# Reshaping a nanobody against FliE

The target is FliE from Gammaproteobacteria, a protein of the flagellar hook-basal body complex. The site lies on its helices and mixes hydrophobic side chains with charged ones.

Target sequence: MSTTTQIDQILAQMRTMSAQAASAPKAAEEPVANSFGDLLAESISQVNETQQHAGELKKAFELGTEDVNLAEVMVAVQKSSVSFEAMLQVRNKLVDAYKEVMNMAI

Starting nanobody: QVQLQESGGGLVQPGGSLRLSCAASGSLFFIFDLGWYRQPPGKQREWVATIGIDDSTDYADSVKGRFAISRDNAKNTVYLQMNDLKPEDTAVYYCNADAKDLESWGQGTQVTVSS

Predicted complex (target, then binder):
């Protein structure tokens, strides 16, 4: 499963739609090429990293193999929750941008 | 809006296996959370499994350990591998795609587990 390939596909589609929309005023305010696709891929990576870290700390706490206390586990869990919410916000902005481009085609 | 088309349903004996497929139209498949739902005869539609855009999965208690959801973004397809099927798994299975305020459903595929 390639997140980079998916992002490339959405960027190409947005460039094509923007060109067809001929100077679409509101959707054209943000450059398509540096946009939400790259942010979504980074947000997914951040979710995976923070979830793995929280899992590692939880395991270390349960096994007592390192000096990990419950507060450290709870902070790591909170960070993963925040990362997941950020990922959803990036995805939702991509949905909004896609809809704006599609609605301006007429 | 994405269009969804399920396949792979059929008749199977208890203890058997089936793999359902749901093909999606469009190039934005990867922004959607994907899921499977089912409607048993005479009952309300119930959730079965979900796979997120981060590939995280979740399952209804009744199918945990027997069913596996997966996605293949290169083929725009979500799968439901169903193992150790039981008569209570008999239902019409629906594919769902959801992203913020965009939601689509397939037409459904019948799965029948007969003793």
């Amino acid at each position: 499963m390639s997140t980079t390939t998916q992002i490339d596909q959405i960027l190409a589609q947005m460039r094509t739609m923007s060109a067809q929309a001929a100077s679409a005023p509101k959707a054209a305010e943000e450059p398509v090429a540096n946009s939400f696709g790259d942010l979504l891929a980074e947000s997914i990576s951040q979710v995976n990293e923070t979830q793995q870290h929280a899992g590692e700390l939880k395991k270390a706490f349960e096994l007592g193999t390192e000096d990990v206390n419950l507060a450290e586990v709870m902070v790591a869990v909170q960070k993963s929750s925040v990362s997941f919410e950020a990922m959803l916000q990036v995805r939702n902005k991509l949905v909004d941008a896609y809809k704006e481009v599609m609605n301006m085609a007429i | 809006q994405v269009q969804l088309q399920e396949s792979g349903g059929g008749l199977v004996q208890p203890g058997g296996s089936l793999r359902l497929s749901c093909a999606a139209s469009g190039s934005l498949f990867f922004i959607f959370d994907l899921g499977w739902y089912r409607q048993p005869p005479g009952k309300q539609r119930e959730w079965v499994a979900t796979i997120g855009i981060d590939d995280s999965t979740d399952y209804a208690d009744s199918v945990k350990g027997r069913f596996a959801i997966s996605r293949d973004n290169a083929k725009n397809t979500v799968y439901l591998q169903m193992n150790d099927l039981k008569p209570e798994d008999t239902a019409v299975y629906y594919c769902n795609a959801d992203a913020k305020d965009l939601e689509s459903w397939g037409q459904g595929t019948q799965v029948t587990v007969s003793s």

All structures and outcomes here are computed, not measured, so every statement about binding is a prediction. Residues are numbered sequentially along each chain, not by an antibody scheme. Changes are always to the binder, mostly named by their binding loop (CDR1, CDR2 or CDR3). Each design is compared with the baseline, the best design so far.

## Design 1: p.Phe30Tyr/p.Asp54Lys/p.Leu102Tyr

Phe30 (CDR1) touches target Leu40, Asp54 (CDR2) touches target Met87, and Leu102 (CDR3) lies against target Val95 and Lys99. What follows from two tyrosines and a charge reversal?

Result: Predicted binding is sharply reduced. No reliable pose emerges, so the cause cannot be traced to one change.

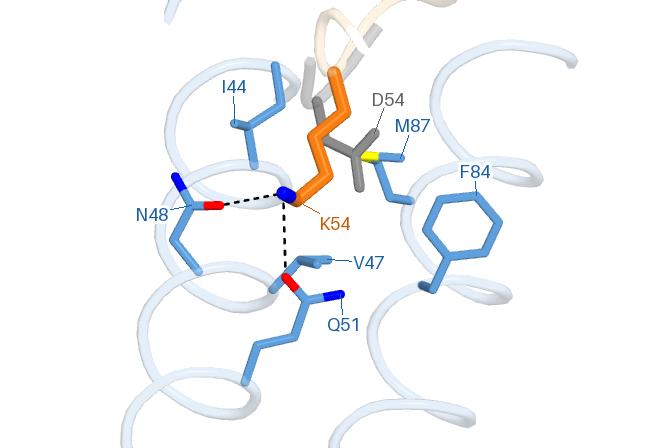
Close-up of p.Asp54Lys with target Ile44, Phe84 and Met87, showing the old side chain in gray, the new in orange and target residues in blue. These views use one predicted model apiece and draw its polar contacts as dashes; only those that persist from model to model count as bonds in the text.

## Design 2: p.Leu28Trp/p.Ser56Glu/p.Asp101Glu

Leu28 (CDR1) rests on target Tyr98, Ser56 (CDR2) has no steady partner, and Asp101 (CDR3) forms a salt bridge with target Lys99. What happens when all three grow?

Result: The modelled interface improves, and this becomes the baseline. Trp28 spreads across target Val32, Ala33, Phe36, Ala97, Tyr98 and Val101, while binder Phe30 gains target Phe36. Glu56 makes no steady contact, and Glu101 keeps the bridge but approaches the like-charged target Asp96. Burying the broad indole ring plausibly helps, though that change is not tested alone.

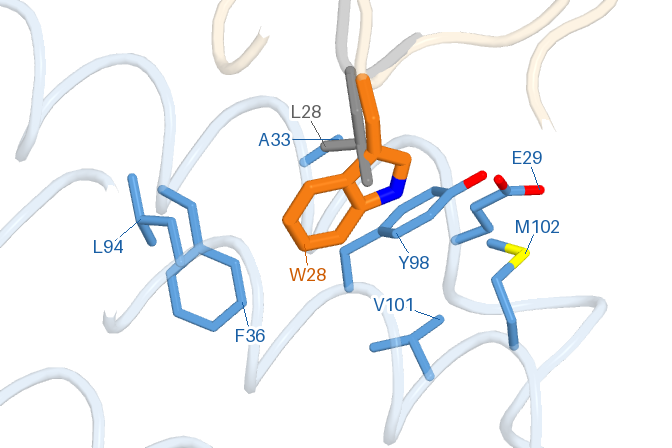
p.Leu28Trp with target Phe36, Tyr98 and Val101, the old binder laid onto the new pose.

## Design 3: p.Phe30Val/p.Ile53Ser

Phe30 now covers target Ala33, Phe36, Gly37 and Leu40, and Ile53 (CDR2) contacts target Leu40, Met87 and Arg91. How do smaller side chains fare?

Result: The modelled interface deteriorates greatly, leaving no dependable pose. Both changes remove nonpolar surface that probably helps seat the loops.

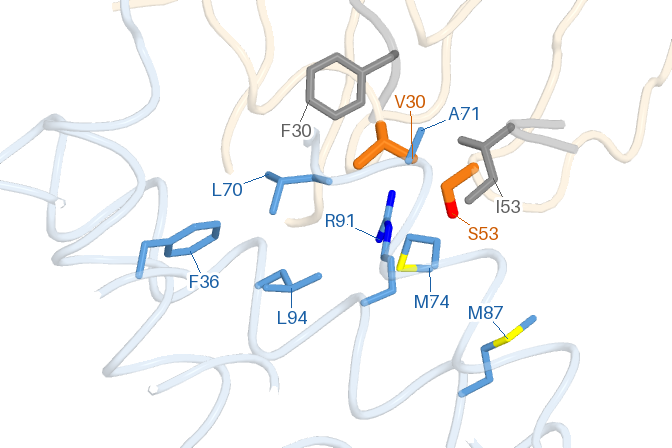
p.Phe30Val/p.Ile53Ser with target Phe36, Met87 and Arg91.

## Design 4: p.Ala99Trp/p.Lys100Gln

In CDR3, Ala99 grazes target Arg91 and Val95, while Lys100 contacts target Asn92 and Val95 and pairs with target Asp96. What do added bulk and a neutral amide do?

Result: Predicted binding is much reduced, and the binder's placement is uncertain. Tryptophan may crowd the helix, and glutamine cannot form a salt bridge.

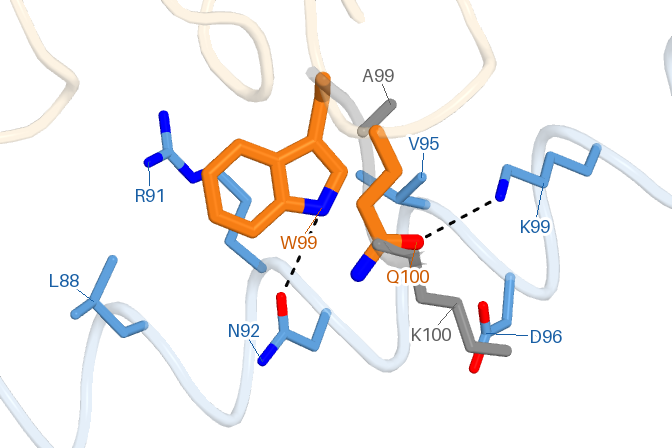
p.Ala99Trp/p.Lys100Gln with target Arg91, Val95 and Asp96.

## Design 5: p.Ser27Tyr/p.Phe30Asn/p.Ile53Tyr

Ser27 (CDR1) brushes target Glu29, Glu30 and Ala33, while Phe30 and Ile53 share target Leu40. What comes of redistributing the aromatic rings?

Result: The modelled interface deteriorates. Tyr27 packs more closely and Tyr53 keeps the old partners, but Asn30 only skims target Gly37 and Leu40. Losing the ring at 30 may outweigh the gains.

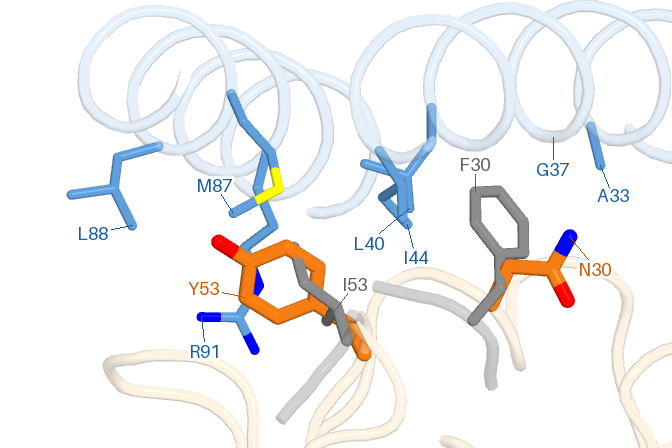
p.Ile53Tyr/p.Phe30Asn with target Gly37, Leu40 and Met87.

## Design 6: p.Ala99Leu/p.Glu101Gly/p.Glu103Asp

Ala99 lightly touches target Arg91 and Val95, Glu101 bridges to target Lys99, and Glu103 has no steady partner. How does CDR3 respond to these replacements?

Result: Predicted binding is strongly reduced, with no trustworthy pose. Crowding at 99 and the missing charge at 101 are both possible causes.

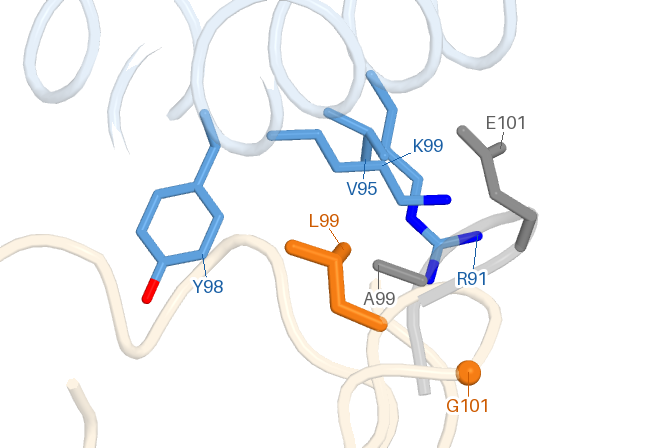
p.Ala99Leu/p.Glu101Gly with target Arg91, Val95 and Lys99.

## Design 7: p.Lys100Ile/p.Glu101Gln

Lys100 and Glu101 pair with target Asp96 and Lys99, respectively, though Glu101 also sits near that aspartate. What if both become neutral?

Result: Predicted binding is reduced. Ile100 retains only target Asn92, and Gln101 hardly reaches target Lys99. The salt bridges seem worth more than the repulsion removed.

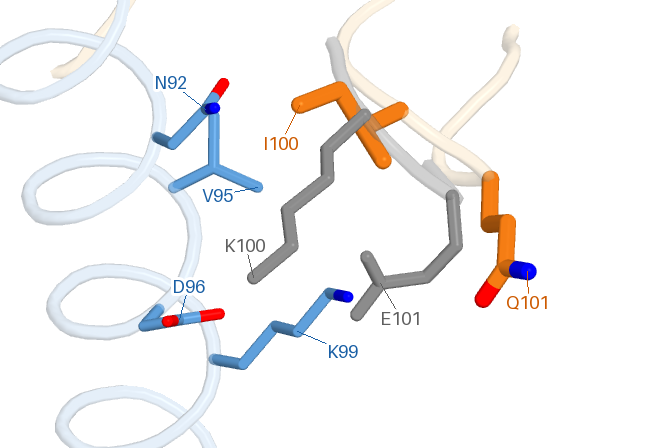
p.Lys100Ile/p.Glu101Gln with target Asn92, Asp96 and Lys99.

## Design 8: p.Phe30Asp/p.Asp54Thr/p.Asp98Ile

Phe30 covers target Phe36 and Leu40, Asp54 meets target Met87, and Asp98 (CDR3) grazes target Arg91. What does moving the acidic groups do?

Result: The modelled interface deteriorates. Thr54 adds target Ile44 and Val47, and Ile98 remains marginal, but Asp30 keeps only a faint touch on target Leu40. A carboxylate probably suits that hydrophobic patch poorly.

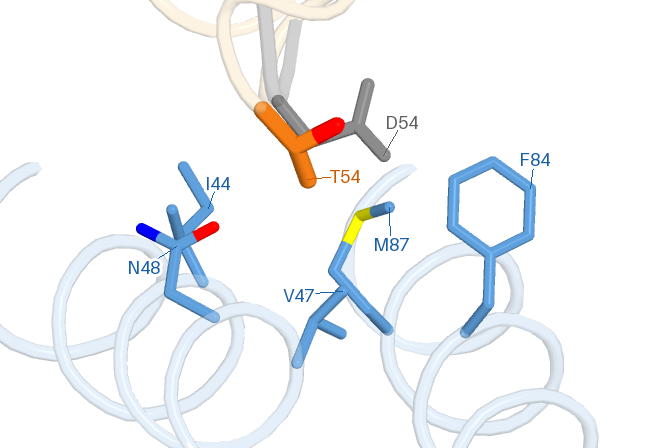
p.Asp54Thr with target Ile44, Val47 and Met87.

## Design 9: p.Glu101Lys/p.Leu102Gly

Glu101 pairs with target Lys99, and Leu102 lies on target Val95, Tyr98 and Lys99. What follows from reversing one's charge and removing the other's side chain?

Result: Predicted binding is greatly reduced, and no convincing pose remains. Lysine could repel target Lys99, while glycine offers little to pack.

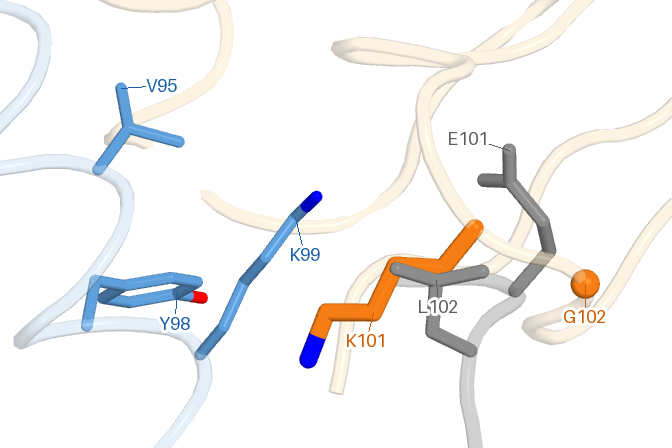
p.Leu102Gly/p.Glu101Lys with target Val95, Tyr98 and Lys99.

## Design 10: p.Ser27Asp/p.Asp54Asn

Ser27 brushes target Glu29, Glu30 and Ala33, and Asp54 rests on target Met87. What if a negative charge shifts from CDR2 to CDR1?

Result: The modelled interface improves, making this the new baseline. Asp27 has no steady partner, while Asn54 contacts target Ile44 as well as Met87. A neutral amide is probably easier to bury there than a carboxylate, though the two changes are not separated.

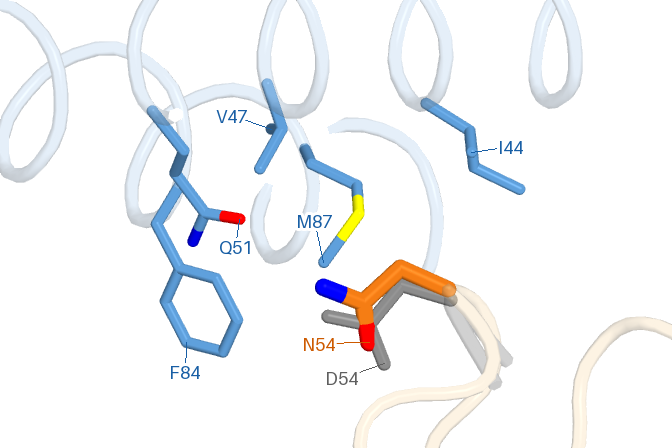
p.Asp54Asn with target Ile44, Val47 and Met87.

## Design 11: p.Phe30Leu/p.Asn54Ser/p.Asp98Arg

Phe30 contacts target Phe36, Gly37 and Leu40, Asn54 meets target Ile44 and Met87, and Asp98 grazes target Arg91. How do two smaller residues and a charge reversal compare?

Result: Predicted binding is reduced. Leu30 only skims target Leu40, Ser54 loses target Ile44, and Arg98 stays peripheral. Thinner packing is the likely cost.

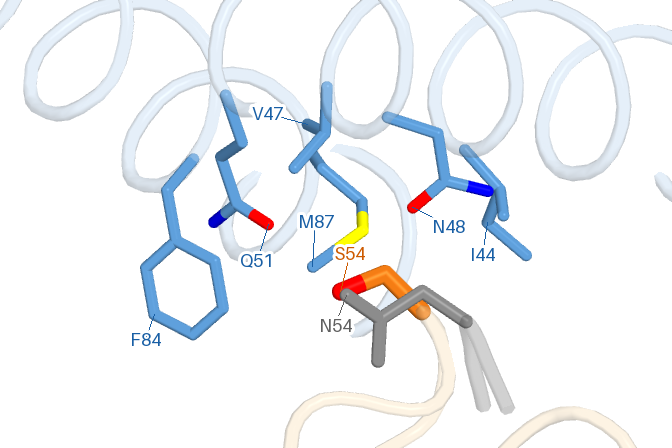
p.Asn54Ser with target Ile44, Phe84 and Met87.

## Design 12: p.Trp28Phe/p.Asn54Asp/p.Asp55Gly

Trp28 spans target Phe36, Ala97, Tyr98 and Val101, Asn54 touches target Ile44 and Met87, and Asp55 (CDR2) has no steady partner. What do a smaller ring and a relocated acid do?

Result: The modelled interface deteriorates sharply. Phe28 keeps only target Tyr98, Asp54 loses target Ile44, and Gly55 makes no steady contact. Phenylalanine appears too small to span the patch.

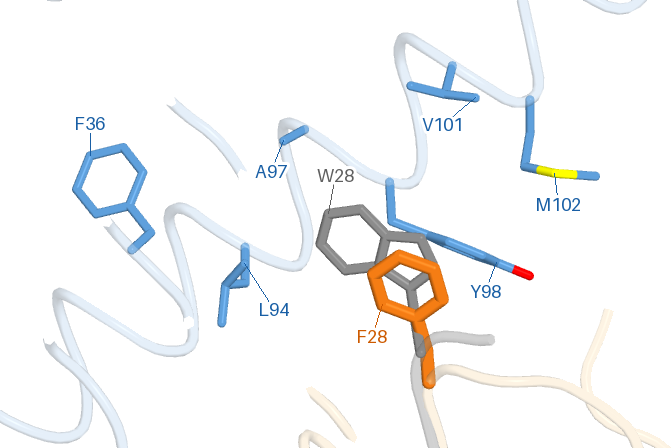
p.Trp28Phe with target Phe36, Tyr98 and Val101.

## Design 13: p.Asp33Glu/p.Lys100Ile

Asp33 (CDR1) forms a salt bridge with target Arg91, as Lys100 does with target Asp96. What if the acid lengthens and the base turns hydrophobic?

Result: Predicted binding is heavily reduced, without a reliable pose. Design 7 kept a pose with Ile100, hinting that length matters at 33, although the backgrounds differ.

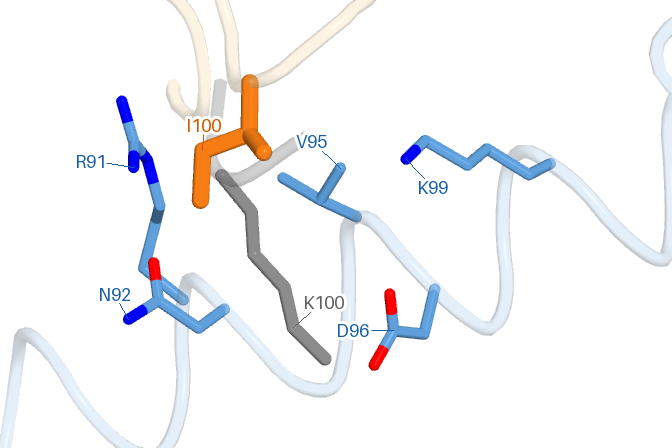
p.Lys100Ile with target Asn92, Val95 and Asp96.

## Design 14: p.Asn54Asp/p.Lys100Gly

Asn54 contacts target Ile44 and Met87, and Lys100 reaches target Asn92, Val95 and Asp96. How do aspartate and glycine fare here?

Result: The modelled interface deteriorates markedly. Asp54 keeps only target Met87, Gly100 has no steady contact, and binder Ile31 and Ala99 lose their packing against target Arg91. Lysine probably contributes through both its charge and its hydrocarbon stem.

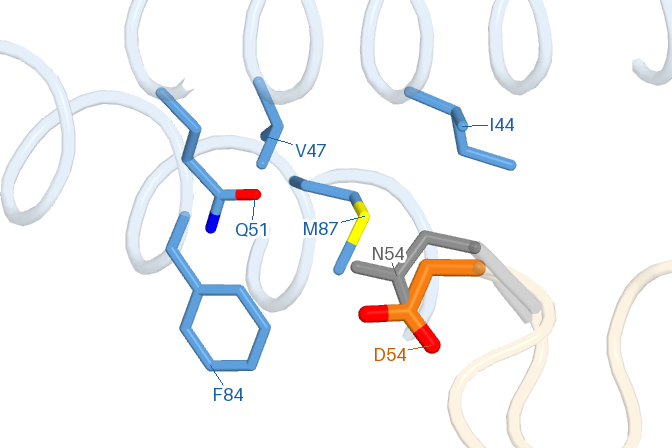
p.Asn54Asp with target Ile44, Phe84 and Met87.

## Design 15: p.Glu56Asp/p.Ala99Trp

Glu56 brushes target Gln51 and Phe84, and Ala99 sits against target Arg91. What happens when the first shortens and the second grows?

Result: Predicted binding is severely reduced, and the pose is unresolved. Every enlargement at 99 so far accompanies this outcome, suggesting limited room.

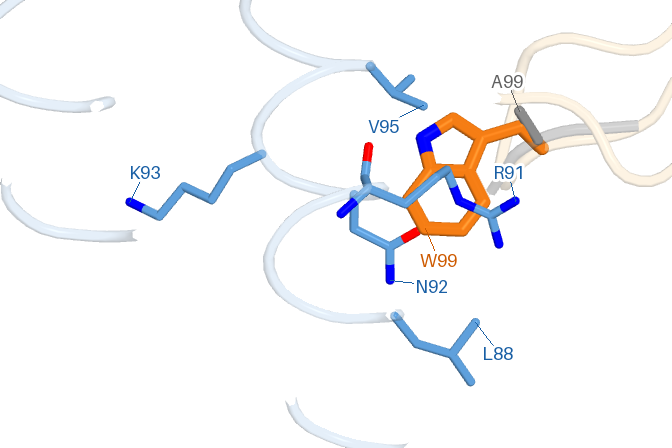
p.Ala99Trp with target Leu88, Arg91 and Val95, the variant laid onto the earlier pose.

## Design 16: p.Trp28Phe/p.Glu101Gly

Trp28 reaches from target Phe36 to Val101, and Glu101 pairs with target Lys99 near Asp96. What does trimming both do?

Result: The modelled interface deteriorates greatly. Phe28 contacts target Met14 and Tyr98, Gly101 has no steady partner, and binder Phe30 again loses target Phe36. Tryptophan may therefore help position the neighboring ring.

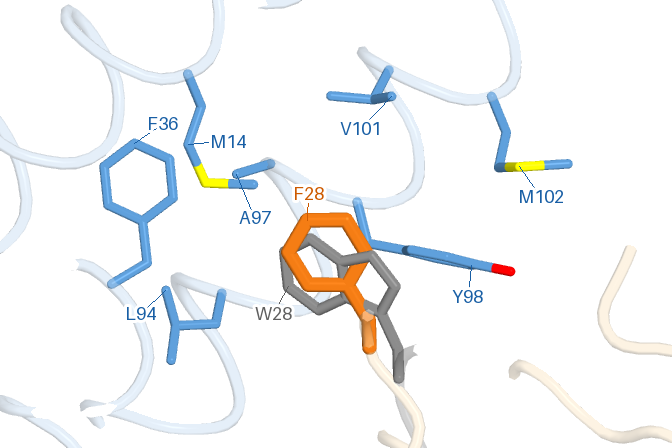
p.Trp28Phe with target Met14, Phe36 and Tyr98.

## Design 17: p.Phe30Leu/p.Asp33Tyr/p.Leu102Val

Phe30 covers target Phe36, Gly37 and Leu40, Asp33 pairs with target Arg91, and Leu102 contacts target Val95 and Tyr98. What do smaller hydrophobes and a new ring bring?

Result: Predicted binding is far reduced, with no credible pose. Tyrosine cannot reproduce the salt bridge, and the smaller residues may pack less well.

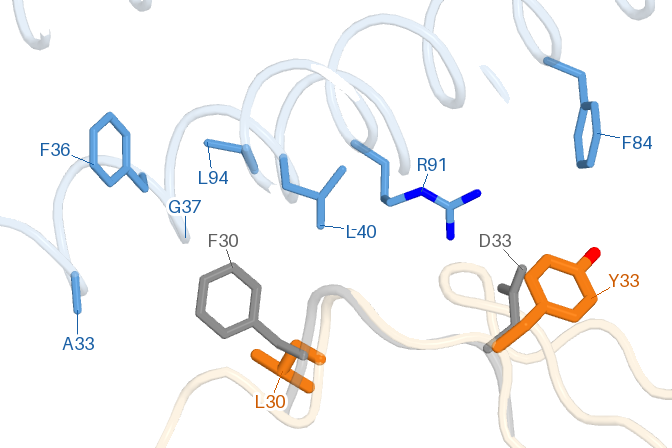
p.Phe30Leu/p.Asp33Tyr with target Phe36, Leu40 and Arg91, the variant laid onto the earlier pose.

## Design 18: p.Asp33Tyr/p.Lys100Trp

Asp33 and Lys100 pair with target Arg91 and Asp96, respectively. What happens with aromatics in their places?

Result: The modelled interface deteriorates sharply, and the binder cannot be placed reliably. Lost charge pairing and added bulk may both contribute.

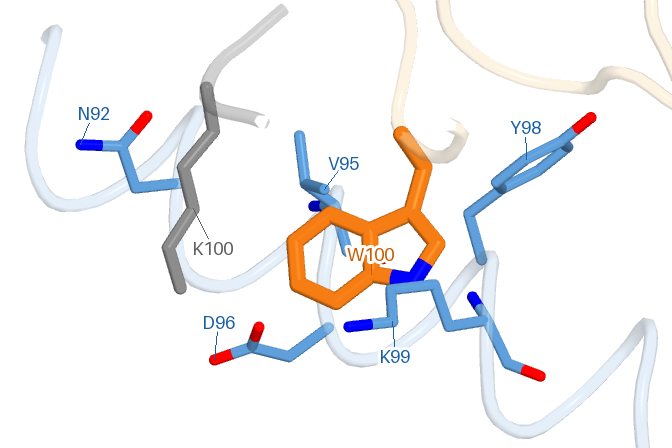
p.Lys100Trp with target Asn92, Val95 and Asp96, the variant laid onto the earlier pose.

## What this target wants

Design 10 is the best overall, carrying p.Ser27Asp/p.Leu28Trp/p.Asp54Asn/p.Ser56Glu/p.Asp101Glu. Its predicted binding is greatly improved over the start, and its modelled interface is moderately confident.

Final nanobody: QVQLQESGGGLVQPGGSLRLSCAASGDWFFIFDLGWYRQPPGKQREWVATIGINDETDYADSVKGRFAISRDNAKNTVYLQMNDLKPEDTAVYYCNADAKELESWGQGTQVTVSS

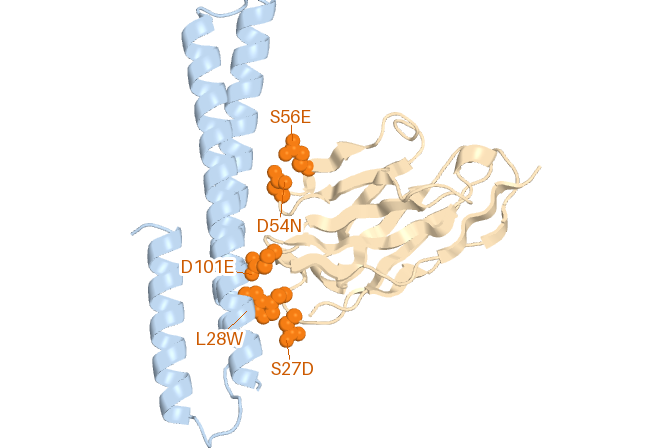
The final complex, with the target pale blue, the binder pale orange and side chains that differ from the start as orange spheres.

Because changes always come in groups, preferences at single positions are inferences. The predictions favor broad aromatics in CDR1: Trp28 across target Phe36, Ala97, Tyr98 and Val101, and Phe30 on target Phe36, Gly37 and Leu40. Binder Ile31, never varied, packs along the helix and makes a backbone hydrogen bond to target Arg91. Hydrophobic Ile53 and neutral Asn54 suit the surface around target Met87, and Leu102 covers target Val95 and Tyr98.

They also favor complementary charges: binder Asp33 for target Arg91, Lys100 for target Asp96, and an acid at 101 for target Lys99. The designs that fare worse in the models suggest avoiding smaller or polar residues at binder positions 28 and 30, anything bulkier than alanine at 99, and the loss of these salt bridges.